Client: This site on a gammaproteobacterial lysozyme mixes exposed hydrophobic side chains with charges of both signs, spread over helices and loops. How does a nanobody match both kinds of chemistry?

Target: MQISEKGLKKLKIYEGCSLTAYLCPARVWTIGYGHTRGVKPGDAITDEQATQFLLEDLAPVYLTIESNVKVPLTQGQFDALCSFIFNCGAGAFVRSTLLKKLNACDYKGAANEFMRWNQAGGRILPGLDARRASERTMFLS

Starting nanobody: EVQLVESGGGLVQAGESLRLSCAASGSIGRIIEMGWYRQPPGKQREGVAAITDEGFAGYAESVKGRFAISKANAKNTVYLQMNSLRPEDTAVYYCKVLIGRKSYWGQGTQVTVSS

Predicted structure:
């Protein structure tokens, strides 16, 4: 299963795009939709290349879902998990109560777990809170 | 170039309300998110509220149920309705707009809540 075009469009919005290389807050050279592998100062890419990097960076996300989710997923549920894992990381997902509830066929409970992932540095970030709400809606669609 | 203009700050009594607004102008691409941050006296800047392009809102725990964020897309304007204000809400409030991966900040507007 792979992200839908609708899901990919939403993920692009959440992540934002830079067609020229920049240094992220963690001092890692970054380009496109958060792509870091092989990026050097002064690199520039096209919109098409940025999309290709995003699709490549989603392959590990698909593997994480396939390896850990033991229940059927709708396309909306899959897309929401892609967005969540892309942002929060595979390790966080695998250890999450979201995954535990999902694998117990508690889809509604799993959907509500998105809302708990709204913090950085021990503080709720309103932007993450808003993104989690959007992902929850996508999961329930 | 993107310009952000905040308005609506001032001095109010505890329990009263204020409405902040922030208008974005200039060479505006697609706005991904609009929001409000605040810096209380002697403290670090903290997030208050954010709203996505699709209209999903998020809030800091300390303001949930008291503050409401909204936007007017045709005017590239974000609003913060602040009800039941407390002295702890005293801060400089900053508008923030995210376009692509760049954040743009307003100059700030002072909100002072007296007891």
């Amino acid at each position: 299963m792979q992200i839908s075009e609708k899901g990919l469009k939403k993920l692009k919005i959440y992540e934002g795009c830079s067609l020229t290389a920049y240094l992220c807050p963690a001092r890692v050279w970054t380009i496109g939709y958060g792509h870091t592998r092989g990026v050097k100062p002064g690199d520039a890419i096209t919109d098409e290349q940025a999309t290709q990097f995003l699709l490549e960076d989603l392959a590990p996300v698909y593997l994480t879902i396939e390896s850990n989710v033991k229940v059927p997923l709708t396309q909306g549920q899959f897309d929401a998990l892609c967005s969540f894992i892309f942002n929060c990381g595979a390790g966080a997902f695998v250890r999450s109560t979201l995954l535990k509830k999902l694998n117990a066929c508690d889809y509604k409970g799993a959907a509500n777990e998105f809302m708990r992932w709204n913090q950085a540095g021990g503080r709720i970030l309103p932007g993450l809170d808003a993104r989690r709400a959007s992902e929850r809606t996508m999961f329930l669609s | 170039e993107v310009q952000l203009v905040e308005s609506g700050g001032g001095l109010v009594q505890a329990g009263e309300s204020l409405r902040l607004s922030c208008a974005a102008s200039g060479s505006i691409g697609r706005i991904i998110e609009m929001g409000w941050y605040r810096q209380p006296p002697g403290k670090q800047r903290e997030g208050v509220a954010a709203i996505t392009d699709e209209g999903f809102a998020g809030y800091a725990e300390s303001v949930k149920g008291r503050f409401a964020i909204s936007k007017a897309n045709a005017k590239n304007t974000v609003y913060l309705q602040m009800n039941s204000l407390r002295p702890e809400d005293t801060a400089v409030y900053y508008c923030k707009v995210l376009i692509g991966r760049k954040s743009y900040w307003g100059q700030g507007t002072q909100v002072t809540v007296s007891s």

Consultant: Every structure and binding effect here is a model's presumably reasonable guess, not a measurement. Numbering runs sequentially along each chain, without an antibody scheme. Mutations are always in the binder, and each variant is compared with the template, the best design so far.

Client: Does the G58F, R101G variant hold onto the target as well as before?

Consultant: No, it is predicted to hold far less well. In the template, CDR3's R101 forms a salt bridge with target E15 and hydrogen bonds with target Y22 and the E15 and G16 backbone. Glycine removes that side chain, while phenylalanine may crowd CDR2's position 58 against the target. The variant has no reliable pose, so both explanations are inferences.

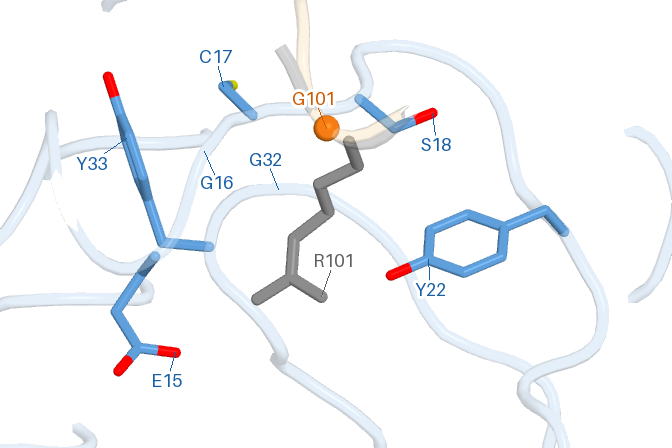
R101G overlaid on the template's pose near target E15, G16 and Y22, with the old side chain gray, the new orange and target residues blue. Here and below, any dashes link polar atoms that lie close in one sampled model; some don't hold up in repeat predictions, and the text doesn't count them.

Client: Any binding benefit from R30I with I32F?

Consultant: None, it's a predicted liability. Both original CDR1 residues rest against target I13. Extra hydrophobicity might seem suitable there, but the ring may be too bulky. The modelled placement is too uncertain to tell.

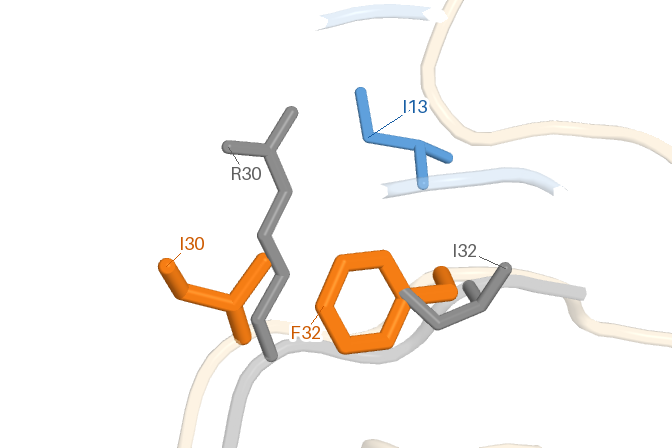
R30I and I32F beside target I13.

Client: What's the binding outcome of I32V with L98K?

Consultant: A predicted improvement, making this the template. The smaller valine keeps the contact with target I13. In CDR3, L98 has no steady partner, whereas K98 grazes target Y14. Binder R101 loses its salt bridge, so the contacts don't readily explain the gain.

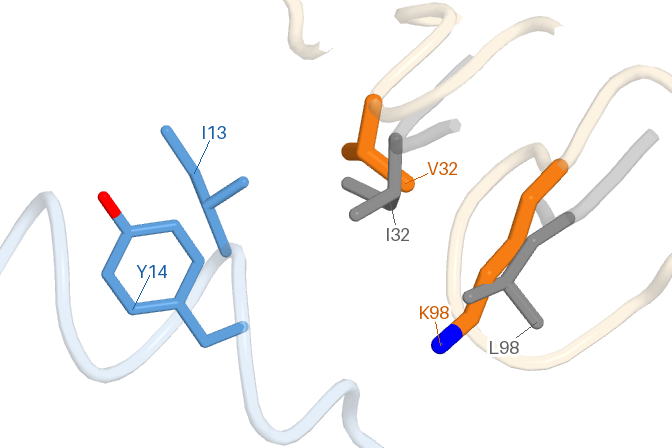
I32V and L98K with target I13 and Y14.

Client: Choose one label for E54D with R101K: beneficial, detrimental, or neutral.

Consultant: Beneficial, by a large predicted margin, and both carry forward. In CDR2, E54 only brushes target K10 in the template, whereas the shorter D54 forms a salt bridge with it and leans on target I13. K101 gives up arginine's hydrogen bond to target Y22, keeps the one to the target's E15 backbone, and adds packing against target S18 and Y33. Both charges are conserved, so better fit probably matters, though neither mutation can take sole credit.

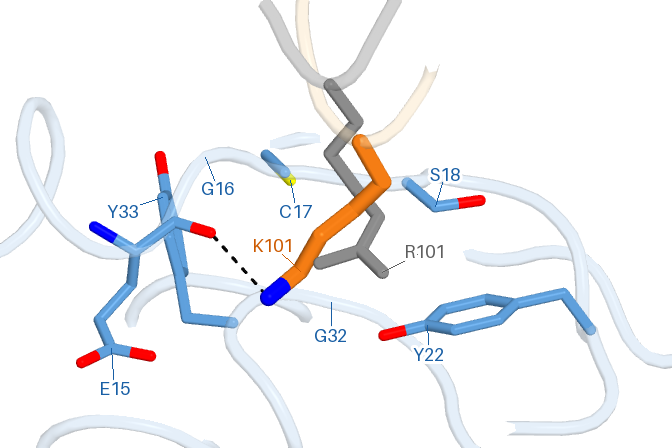
R101K among target E15, S18, Y22 and Y33.

Client: Does E33D with Y59F make the association less stable?

Consultant: No, the modelled association becomes more stable, and this becomes the template. Either acid at binder position 33 just grazes target G127. F59 retains tyrosine's backbone hydrogen bond to target D129, which needs no ring hydroxyl. The gain may be indirect: binder V32 and T52 now pack against target Y14, and binder D54 hydrogen bonds to it, although binder K64 loses a salt bridge to target D129.

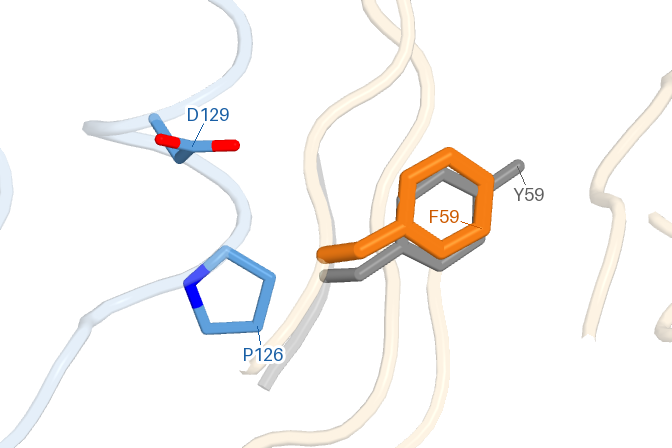
Y59F near target P126 and D129.

Client: Can you tell me whether D33L with A50G improves affinity?

Consultant: No, predicted affinity drops sharply, and no dependable pose emerges. The template's D33 hardly meets target G127, but its A50 sits against target P126. Glycine removes that methyl group and may loosen CDR2, though leucine could also contribute.

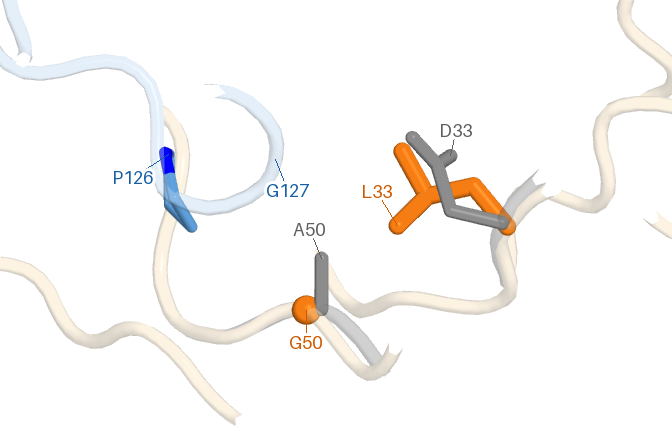
A50G and D33L beside target P126 and G127.

Client: Does the T52M, F59K variant hold on as well as the template?

Consultant: No, its computed hold is much weaker. Methionine keeps threonine's contacts with target Y14 and A130 and also reaches target R131, but binder V32 and D54 lose their grip on Y14. K59 loses the backbone hydrogen bond to target D129, despite offering an opposite charge. Either change may nudge CDR2 out of position.

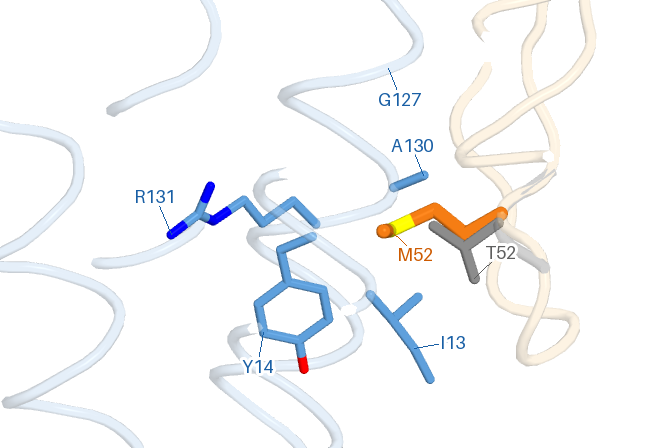
T52M among target Y14, A130 and R131.

Client: Any benefit from D53A with G100Y?

Consultant: None, binding is expected to suffer. Binder position 53 skims target I13 either way. Tyrosine packs against target C17, which glycine only grazes, but neighbouring K101 loses its salt bridge to target E15 and its contact with target Y33. The ring may gain its contact at the lysine's expense.

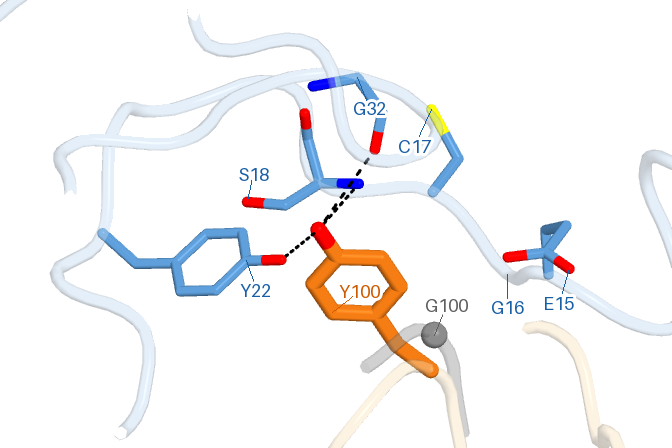
G100Y near target E15, G16 and C17.

Client: What's the outcome of D33F with D54R?

Consultant: A large reduction in predicted binding, with no trustworthy pose. D54 pairs with target K10 and hydrogen bonds to target Y14, so arginine plausibly replaces attraction with repulsion. Phenylalanine also adds bulk near target G127, and its share is unclear.

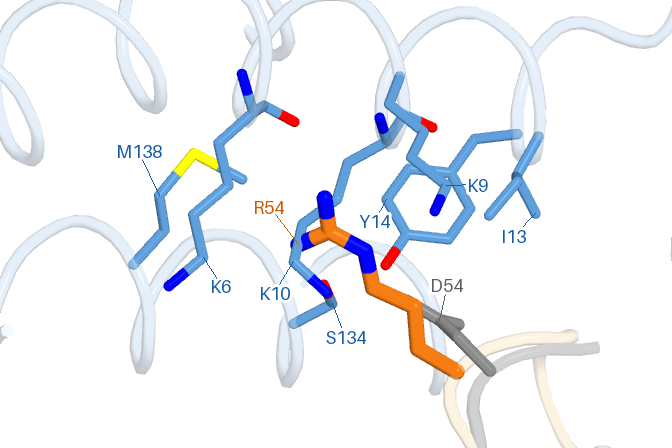
D54R overlaid on the template's pose near target K10, I13 and Y14.

Client: Is A57Y with G58V beneficial, detrimental, or neutral?

Consultant: Strongly detrimental in the prediction. These small CDR2 residues lie lightly against the target helix around A130. Larger ones may not fit there, though the variant can't be placed reliably enough to show a clash.

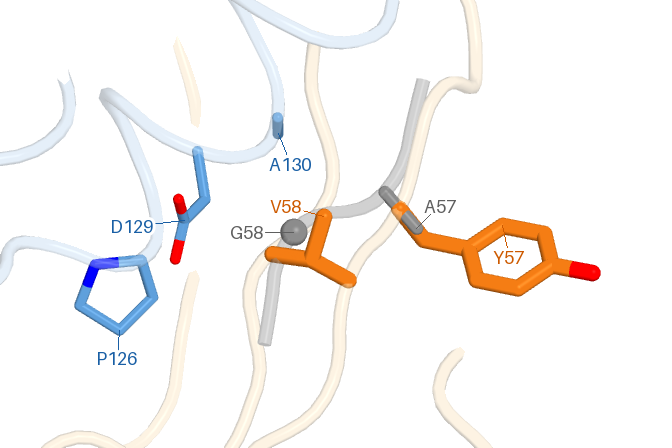
A57Y and G58V facing target P126, D129 and A130.

Client: Does G58A with K101R make the association less stable?

Consultant: Yes, it is predicted to be far less stable. Arginine keeps lysine's bonds to target E15 and hydrogen bonds to target Y22, but leaves target Y33. Alanine presses on target D129 and A130, which glycine merely skims, and binder F59 loses its backbone hydrogen bond. Even a methyl may wedge the surfaces apart, although the return to arginine could share the blame.

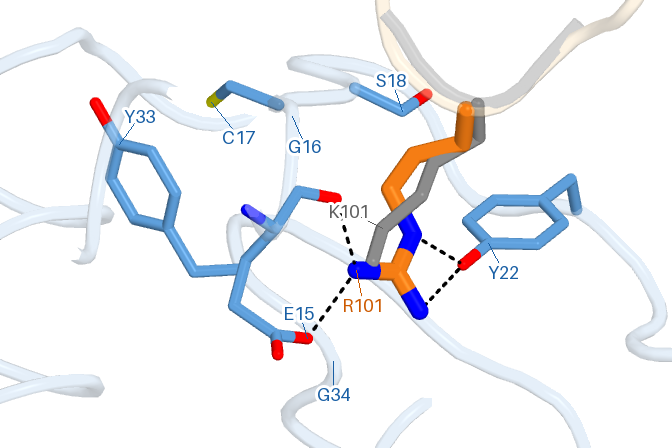
K101R among target E15, G16, Y22 and Y33.

Client: Does F56S with K101L improve affinity?

Consultant: No, computed affinity falls steeply. F56 covers target A133, S134 and T137, and serine no longer reaches T137. Leucine still packs around target G16 and Y22, but lacks the charged amine that bonds to target E15. Binder T52 and D54 also lose their contacts with target Y14.

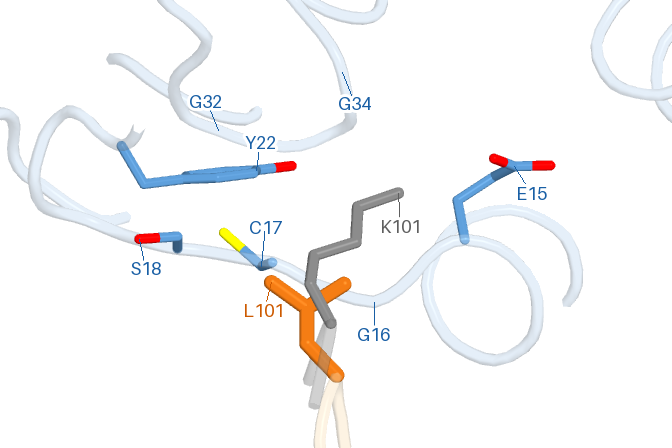
K101L near target E15, G16 and Y22.

Client: Does the D33L, F59I variant keep its hold on the target?

Consultant: It is predicted to hold less well. Leucine meets target G127 more fully than aspartate does, but I59 loses the backbone hydrogen bond to target D129, and binder V32 and D54 stop packing against target Y14. Lysine at 59 also loses that bond, so an aromatic side chain may help position the backbone.

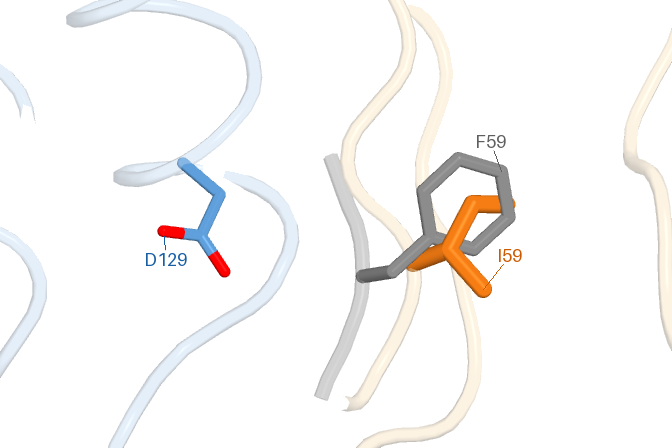
F59I beside target D129.

Client: Any binding benefit from R30S with S103D?

Consultant: Yes, a predicted benefit, and this becomes the template. R30 only grazes target I13, S30 has no steady contact, and neither residue at binder position 103 has one. The contacts don't explain the gain. The binder's more negative charge or altered loop preferences might.

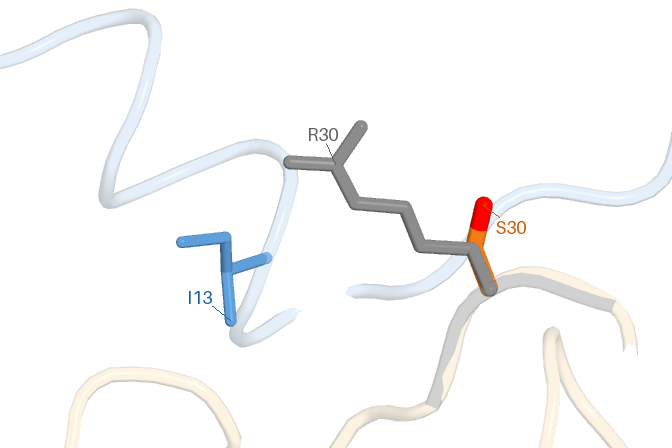
R30S with target I13.

Client: What's the binding outcome of D54I with F59Y?

Consultant: A large predicted reduction. Isoleucine still touches target Y14, but cannot make aspartate's hydrogen bond to it or the salt bridge to target K10. Binder T52 also leaves Y14. Tyrosine preserves the backbone bond to target D129, making the lost carboxylate the likelier cause.

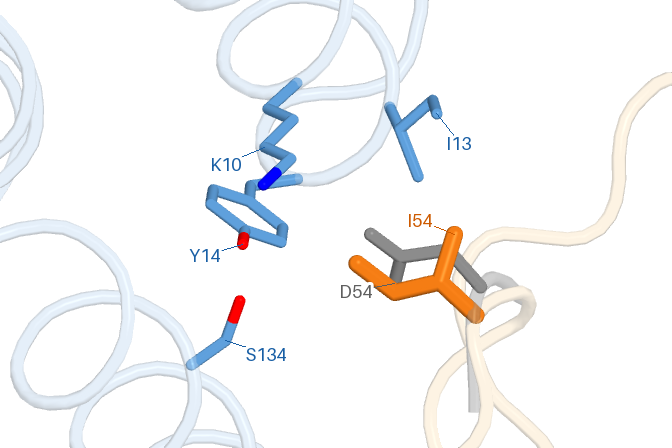
D54I among target K10, I13, Y14 and S134.

Client: Which design comes out best overall?

Consultant: The one carrying R30S, I32V, E33D, E54D, Y59F, L98K, R101K and S103D. It has a confidently modelled interface and is predicted to bind far better than the start.

Final nanobody: EVQLVESGGGLVQAGESLRLSCAASGSIGSIVDMGWYRQPPGKQREGVAAITDDGFAGFAESVKGRFAISKANAKNTVYLQMNSLRPEDTAVYYCKVKIGKKDYWGQGTQVTVSS

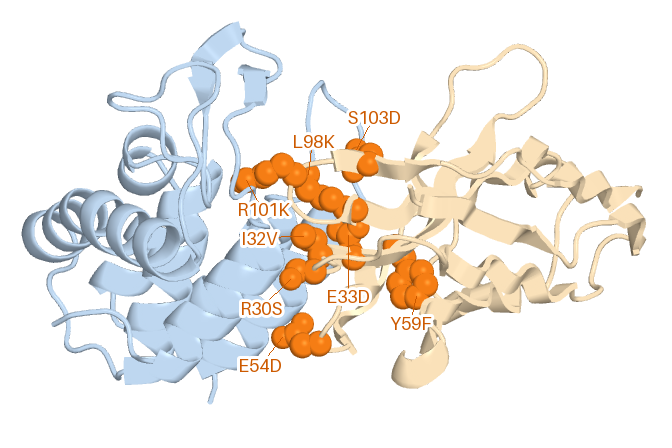
The final complex, with the target pale blue, the binder pale orange and side chains that differ from the start as orange spheres.

Client: What does this target want from a binder?

Consultant: The predictions favor two charged anchors: aspartate at binder position 54, facing target K10 and Y14, and lysine at 101, bonding to target E15 while lying against target G16, Y22 and Y33. Modest side chains supply close packing, with binder V32 and T52 on target Y14 and binder A50 on target P126. Aromatics appear to suit binder position 56, over target S134 and T137, and position 59, with its backbone bond to target D129. Framework Q44 adds a hydrogen bond to target R123.

The predictions argue against replacing either anchor with a hydrophobic residue, reversing the charge at 54, enlarging G58, or adding bulk at 52, 57 or 100. Because the mutations come in pairs, these preferences remain inferences, but extra packing repeatedly fails to make up for lost polar bonds.